# Fitting an antibody to the charged helices of uL29

A surface rich in charged side chains poses a chemical problem: its polar groups are already well served by water, and a binder must repay that loss while covering the hydrophobic residues between them. The target here, large ribosomal subunit protein uL29 from a Marinimicrobia bacterium, presents such a surface, mostly on helices.

Target sequence: MKKSELKDLKMSDLDDMIKDNQIKLQNLRFQKALQQLEDPLEIRFIKKEIAQLLTVKSEFAKGIRSGEEIK

Starting antibody Fv: VH: EVQLVESGPALVKPTQTLTLTCSFSGFSVDNFFTYISWIRQPPGKALEWLALINLHPDLQYITYSSSLKTRLTISKDTSKSQVVLTMTNMDPVDTATYYCARGGPGLGASSSSFGLWGRGTLVTVSS VL: QPVLTQPPSASGTPGQRVTISCSGSSSNIGNGLVSWYQQVPGTAPKLLIYGNSKRPSGVPDRFSGSKSATSASLAISGLQSEDEADYYCAASDYSLRTDEVFGGGTKLTVL

A model of the two together, with the target as the first chain:
């Protein structure tokens, strides 16, 4: 993930993006188990997205990145 | 300026293959969280989602409407800033305005959130 | 039949509050995020609500969204004549694959 993409992320949208990608990952894993997944690199893409989003979320919690704070 | 423009034929005969191009500008193609969808709307009827593709330059994530999957192919050429949809075996019931739409950070980042829409292109299927 | 069910029409007078419902299932609204779109006839749809209840920049705060169980609701307070449009809900559906689905649409008339 590039720095320009990280500048546009808001804390309020992070949880939505993580949830959406986690559900996509679950669906891709079901397709793979049913031998219906044509491109296994899609799983790799979604795993990378989740990892990057979790890193940005950790940066908000540590105060490295400004934005909405959890009370 | 961020823009999406649909292009393709206005008239298609039954059984032919429709090819539509979504040309996009004003945003980075290396945005991991940006998706382009195709959505259609028959005259006077509801919106219907067709397909989705991510804009990542190296990795690909694609989904198709389950009911239309066998007729649809979506692809991207990020060097040309284009997403292309093909739909085979066109029928008069496929007459609709076809839109491309984008989701991304600040524009509803989920796959069901379309924050930016093109103006649409009407495709009529008639003999 | 649409996966997400909306009333085909709704009406109100200026200044009133109008609510448009969107009924789904555990495989879509119940497990995911809802968005709402306004479409003035002859134009492309415009995003009003995303993430169940969030407004994009430029959408007035008299538009609000909510979700409970497998249903979602769009509320328009302080109804204005320019709010006369078609309104669509949308969500991801995970029953077999990840489909993006729209409701059938609600035509709002401002009396």

HC and LC mark the antibody's heavy and light chains, each numbered sequentially, and residues without either label belong to the target. Each candidate is compared with the baseline, the best design so far. All structures and binding effects here are computed, and none is measured.

## 1. LC Ser53Asn

LC Ser53, in CDR-L2, has no lasting contact with the target. What happens to predicted binding with LC Ser53Asn?

Very little, so the baseline stays. The asparagine finds no steady partner either, which probably explains the indifference.

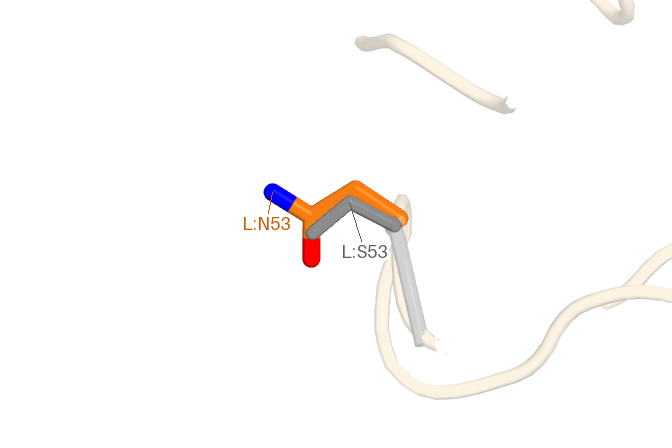
LC Ser53Asn, with no target residue near enough to draw; close-ups show old side chains in gray, new ones in orange and target residues in blue. Dashes in these pictures mark polar contacts in a single prediction; the text counts only contacts that most of the models share.

## 2. HC Phe33Met and HC Ser111Gln

HC Phe33, in CDR-H1, rests against Met1, Leu9, Met17, Glu49 and Leu53, while HC Ser111, in CDR-H3, grazes Asp20 and Lys24. Would the models prefer HC Phe33Met with HC Ser111Gln over the baseline?

No, neither is predicted to bind better, and the baseline stays. The methionine keeps Met17, Glu49 and Leu53 but loses Met1 and Leu9, while the glutamine settles against Lys24. A flexible hydrophobic chain may be an adequate substitute for the ring, or loss and gain may cancel.

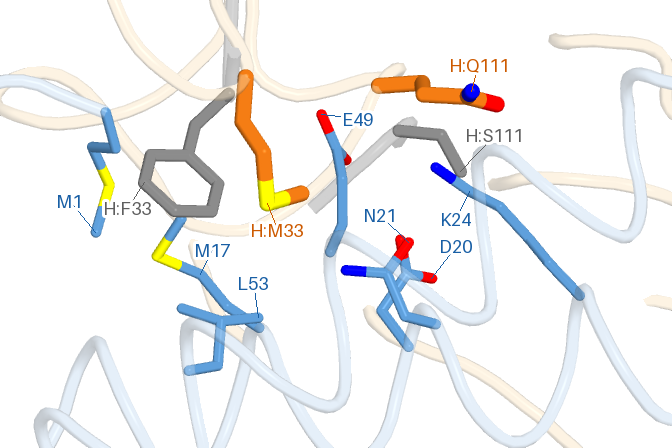
HC Phe33Met and HC Ser111Gln, with Met1, Met17, Asp20, Lys24, Glu49 and Leu53.

## 3. HC Leu59Asp and HC Tyr61Val

In CDR-H2, HC Leu59 lies against Phe45, and HC Tyr61 spans Lys24, Glu42, Phe45 and Ile46. True or false: with HC Leu59Asp and HC Tyr61Val, predicted binding falls below the baseline's.

True, it is predicted to bind less well, and both changes are dropped. The new residues touch only Phe45, and HC Asp30 loses a salt bridge to Lys2. Valine lacks the tyrosine's reach and a carboxylate is a poor partner for an aromatic face, so either could be responsible.

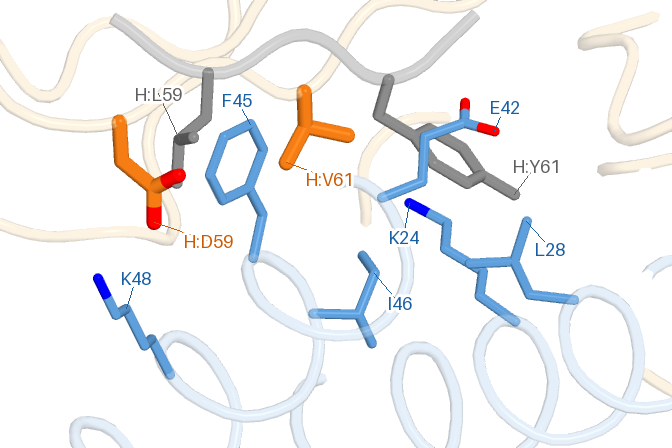
HC Leu59Asp and HC Tyr61Val, with Lys24, Glu42, Phe45, Ile46 and Lys48.

## 4. HC Ala109Leu and LC Leu33Asp

HC Ala109, in CDR-H3, touches Met17, and LC Leu33, in CDR-L1, leans on Asp16. Should we worry about what HC Ala109Leu and LC Leu33Asp do to modelled binding?

Yes, binding is predicted to worsen, so the baseline stays. The complex cannot be modelled reliably, leaving the new contacts unknown. The aspartate may repel Asp16, or the leucine may crowd Met17.

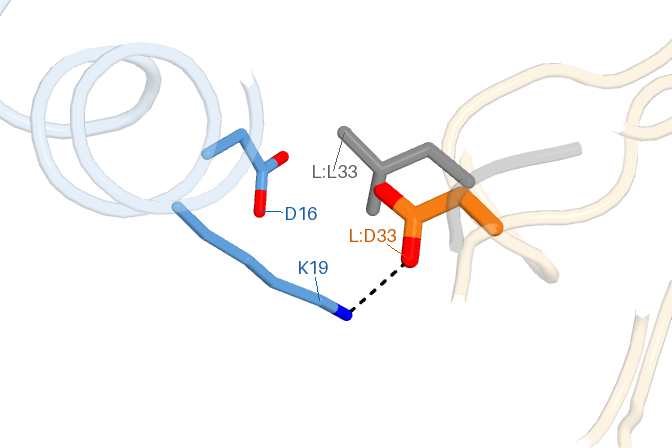
LC Leu33Asp, with Asp16 and Lys19.

## 5. HC Gly106Asp

HC Gly106, in CDR-H3, makes no steady target contact. Does HC Gly106Asp lose predicted affinity?

No, predicted affinity is preserved, though with no gain the baseline stays. The aspartate also remains unengaged, perhaps facing water. The HC Asp30 bridge to Lys2 disappears here too, suggesting that it contributes little.

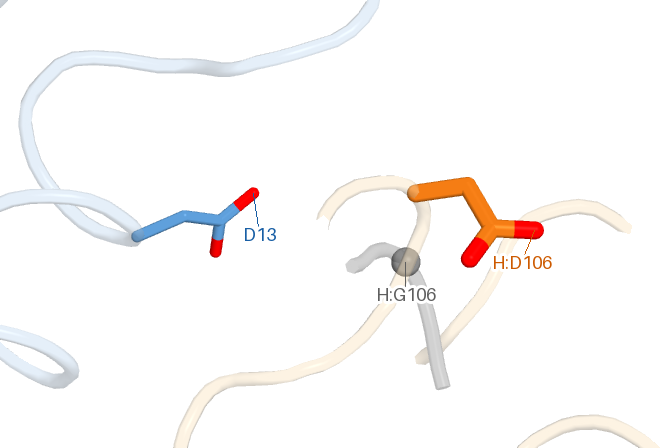
HC Gly106Asp, with Asp13.

## 6. HC Ser111Gly

HC Ser111 only brushes Asp20 and Lys24. What happens to predicted binding with HC Ser111Gly?

Predicted binding improves, and this candidate becomes the baseline. The glycine merely grazes Lys24, but HC Ser28 gains a backbone hydrogen bond with Glu5 and HC Phe33 reaches Gln52, while the Lys2 bridge and HC Asn31's packing against Glu5 are lost. Local contacts do not explain the gain; glycine's backbone freedom may let the antibody seat itself differently.

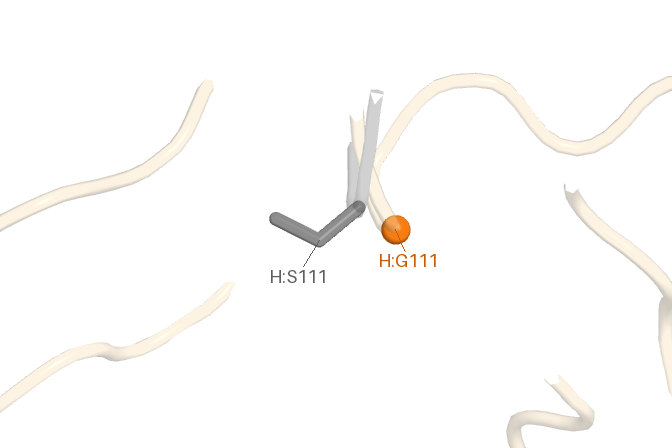
HC Ser111Gly, with the old binder laid onto the new pose and no target residue near enough to draw.

## 7. HC Val29Leu and HC Asn31Phe

In CDR-H1, HC Val29 has no stable contact, and HC Asn31 now just skims Gln52. Would the models prefer HC Val29Leu with HC Asn31Phe over the baseline?

No, predicted binding is about equal, and neither change is kept. The leucine stays unengaged, while the phenylalanine meets Met1, Glu5 and Leu6. Covering the target's possibly mobile N-terminal end may bring little reward.

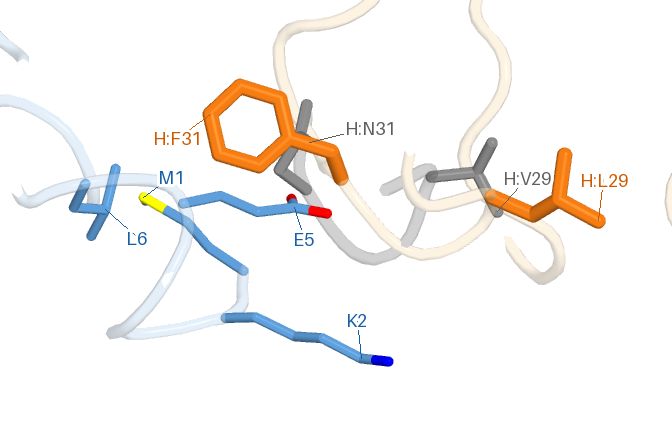
HC Val29Leu and HC Asn31Phe, with Met1, Lys2, Glu5 and Leu6.

## 8. HC Asn54Thr and LC Thr98Asn

HC Asn54, in CDR-H2, sits against Phe45, and LC Thr98, in CDR-L3, lightly touches Gln31. True or false: with HC Asn54Thr and LC Thr98Asn, predicted binding falls below the baseline's.

True, predicted binding is weaker, so the baseline stays. The threonine still meets Phe45, and the new asparagine contacts Lys24 and hydrogen-bonds to its backbone. These contacts do not explain the decline, though a branched threonine might fit CDR-H2 less comfortably.

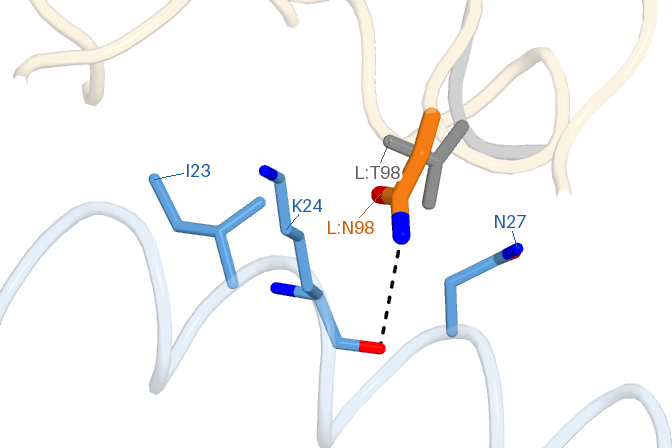
LC Thr98Asn, with Ile23, Lys24 and Asn27.

## 9. HC Tyr35Met and LC Asn31His

In this baseline, HC Tyr35 of CDR-H1 lies against Phe45 and Glu49 and hydrogen-bonds to the latter. LC Asn31, in CDR-L1, grazes Ile23. Should we worry about HC Tyr35Met with LC Asn31His?

Yes, binding is predicted to worsen, and the pair is discarded. The methionine holds no steady contact, and the histidine only brushes Lys19 and Ile23. Losing the tyrosine's ring and hydroxyl is the likelier cause, although that change is not tested alone.

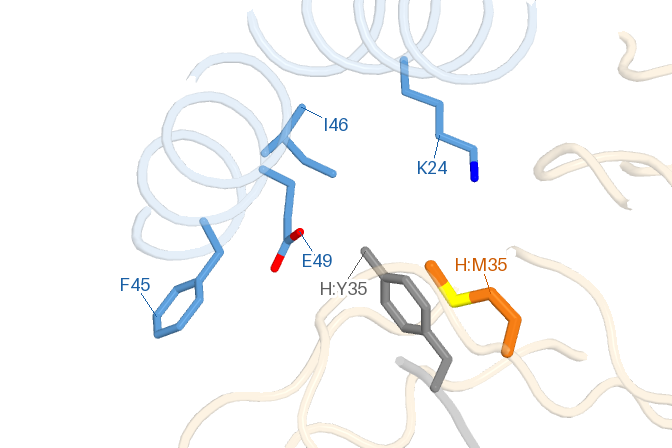
HC Tyr35Met, with Lys24, Phe45, Ile46 and Glu49.

## 10. HC Phe33Trp and LC Arg97Lys

HC Phe33 now contacts Met1, Met17, Glu49, Gln52 and Leu53, while LC Arg97, in CDR-L3, forms a salt bridge with Glu38. Does the candidate with HC Phe33Trp and LC Arg97Lys lose predicted affinity?

No, it gains predicted affinity, and both changes enter the baseline. The tryptophan keeps the phenylalanine's partners and adds Val56. The lysine gives up the bridge and only skims Asn27 and Gln31. Fuller coverage of a largely hydrophobic patch is a plausible reason, but the two effects cannot be separated.

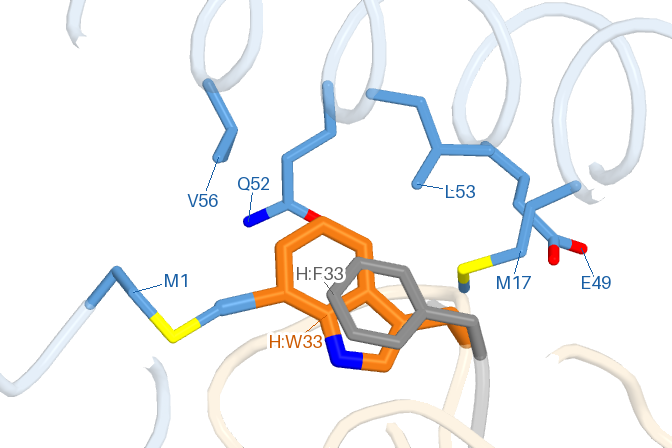
HC Phe33Trp, with Met1, Met17, Glu49, Gln52, Leu53 and Val56.

## 11. LC Leu96Ile

LC Leu96, in CDR-L3, makes glancing contact with Gln31. What happens to predicted binding with LC Leu96Ile?

It is roughly unchanged in the models, so the baseline stays. The isoleucine has no lasting contact, while neighboring LC Lys97 forms a salt bridge with Glu38. That bridge may be too exposed to water to add much.

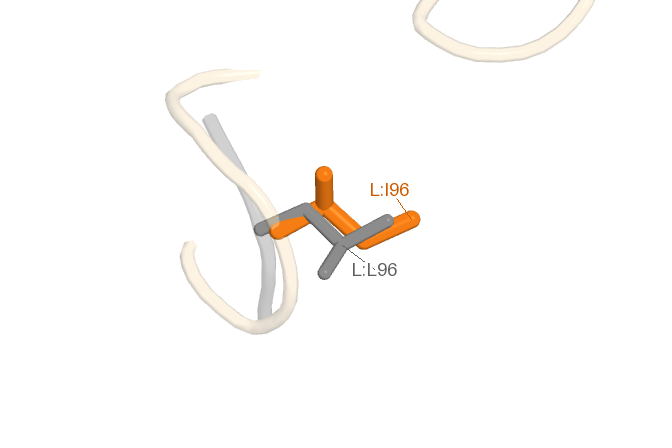
LC Leu96Ile, with no target residue near enough to draw.

## 12. HC Tyr35Leu and LC Ser57Asp

HC Tyr35 still contacts Phe45 and hydrogen-bonds to Glu49, and LC Ser57, in CDR-L2, grazes Asp8. Would the models prefer HC Tyr35Leu with LC Ser57Asp over the baseline?

No, the baseline is predicted to bind far better and stays. No trustworthy pose emerges for the candidate. Like methionine, leucine lacks the tyrosine's ring and hydrogen-bond donor, but repulsion between the new aspartate and Asp8 could also contribute.

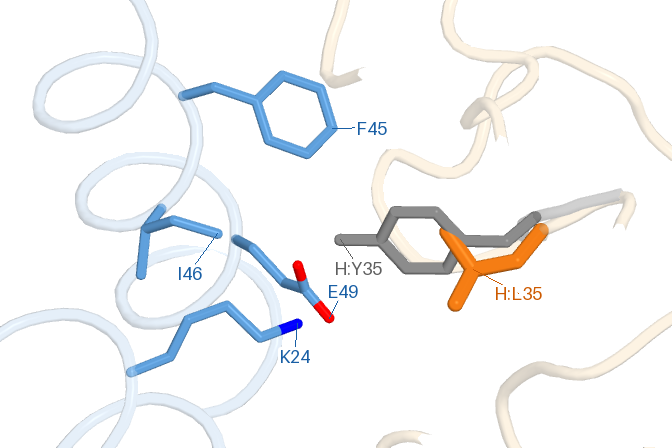
HC Tyr35Leu, with Lys24, Phe45, Ile46 and Glu49.

## 13. HC Phe32Leu and HC Ser110Leu

HC Phe32, in CDR-H1, lies along Phe45, Lys48, Glu49 and Gln52, with a backbone hydrogen bond to Gln52. HC Ser110, in CDR-H3, brushes Asp20. True or false: with HC Phe32Leu and HC Ser110Leu, predicted binding falls below the baseline's.

False, it is predicted to bind better, and this becomes the baseline. HC Leu32 retains the ring's partners and the hydrogen bond, while HC Leu110 settles against Asp16. A snugger fit at the first position or added buried surface at the second could explain the gain.

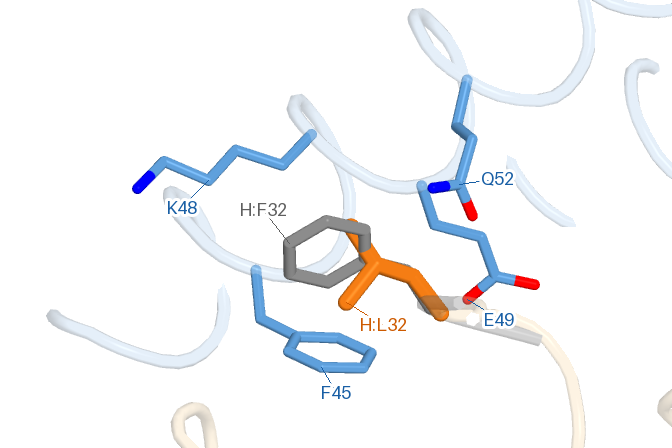
HC Phe32Leu, with Phe45, Lys48, Glu49 and Gln52.

## 14. LC Tyr50Thr and LC Lys54Ser

Framework residue LC Tyr50 touches and hydrogen-bonds to Asp13. LC Lys54, in CDR-L2, hydrogen-bonds to Ser12 and forms salt bridges with Asp13 and Asp16. Should we worry about LC Tyr50Thr with LC Lys54Ser?

No, predicted binding holds about level, and the baseline stays. The threonine loses contact, the serine hydrogen-bonds to Asp16, and HC Ser28 gains a hydrogen bond to Glu5. The original polar network may scarcely repay the cost of displacing water.

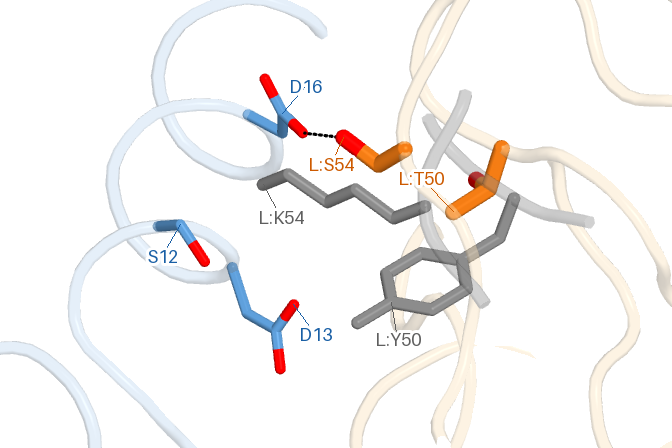
LC Tyr50Thr and LC Lys54Ser, with Ser12, Asp13 and Asp16.

## 15. HC Leu59Trp

HC Leu59 rests against Phe45. Does HC Leu59Trp lose predicted affinity?

Yes, the predicted loss is large, and the leucine stays. The tryptophan touches Arg44 and Lys48 as well as Phe45, so wider contact does not guarantee a better fit. Its bulk may disturb how the antibody sits on the helix. Together with the earlier aspartate candidate, this suggests a preference for a medium-sized nonpolar residue.

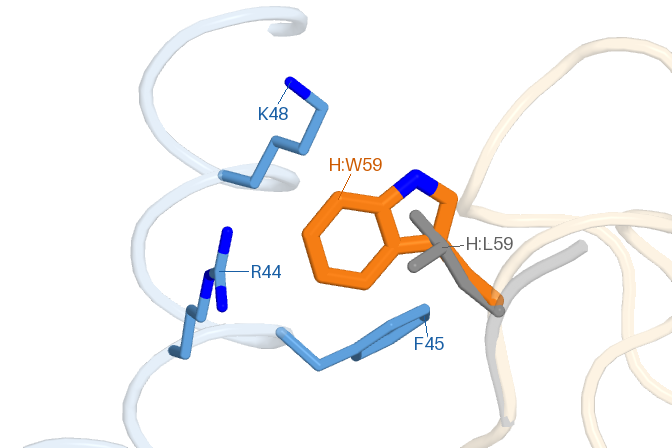
HC Leu59Trp, with Arg44, Phe45 and Lys48.

## 16. HC Asn54Leu

HC Asn54 also lies against Phe45. What happens to predicted binding with HC Asn54Leu?

Predicted binding gets far weaker, and the baseline stays. The complex cannot be placed with confidence, so contacts offer no explanation. The threonine candidate also fared worse, hinting that asparagine's flat, polar amide suits this space or helps shape CDR-H2.

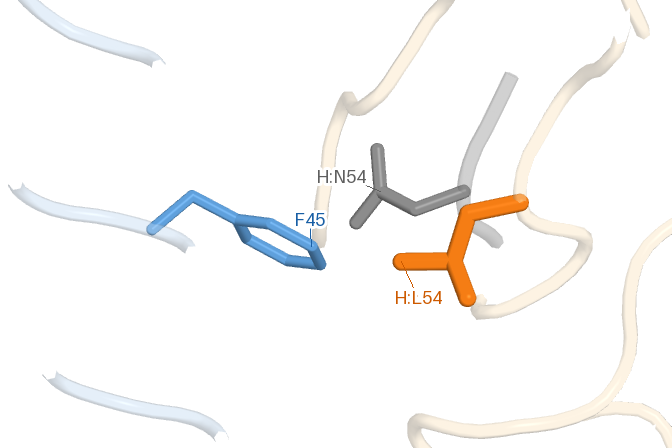
HC Asn54Leu, with Phe45.

## What this target wants

The best design is candidate 13, which carries HC Phe32Leu, HC Phe33Trp, HC Ser110Leu, HC Ser111Gly and LC Arg97Lys. It is predicted to bind far better than the starting antibody, with moderate confidence in the modelled interface.

Final sequence: VH: EVQLVESGPALVKPTQTLTLTCSFSGFSVDNLWTYISWIRQPPGKALEWLALINLHPDLQYITYSSSLKTRLTISKDTSKSQVVLTMTNMDPVDTATYYCARGGPGLGALGSSFGLWGRGTLVTVSS VL: QPVLTQPPSASGTPGQRVTISCSGSSSNIGNGLVSWYQQVPGTAPKLLIYGNSKRPSGVPDRFSGSKSATSASLAISGLQSEDEADYYCAASDYSLKTDEVFGGGTKLTVL

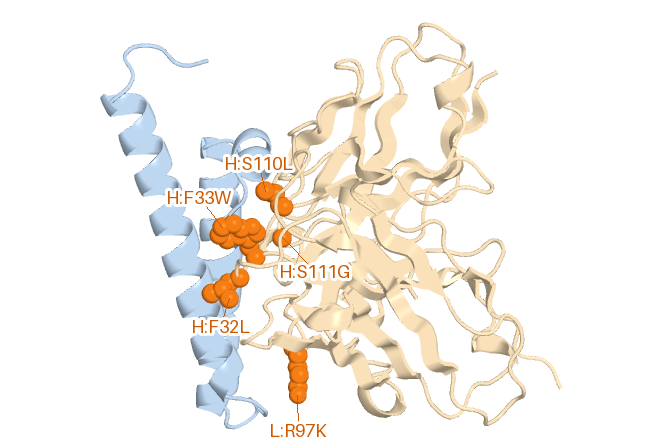
The final complex, with the target in pale blue, the binder in pale orange and side chains that differ from the start as orange spheres.

The predictions favor a heavy chain fitted closely around Phe45 and Glu49, with leucine at HC positions 32 and 59, asparagine at HC 54, and tyrosines at HC 35 and 61, the former donating a hydrogen bond to Glu49. They favor a large hydrophobic residue at HC 33, with tryptophan covering Met1, Met17, Leu53 and Val56. In CDR-H3, they favor glycine at HC 111, alongside leucine at HC 110. Of these preferences, only those at HC 54, 59 and 111 rest on single changes.

Peripheral salt bridges to Lys2, Asp13, Asp16 and Glu38 appear less important. The predictions argue against tryptophan at HC 59 and leucine at HC 54 and, less certainly, against removing either heavy-chain tyrosine or placing aspartate beside Phe45, Asp8 or Asp16.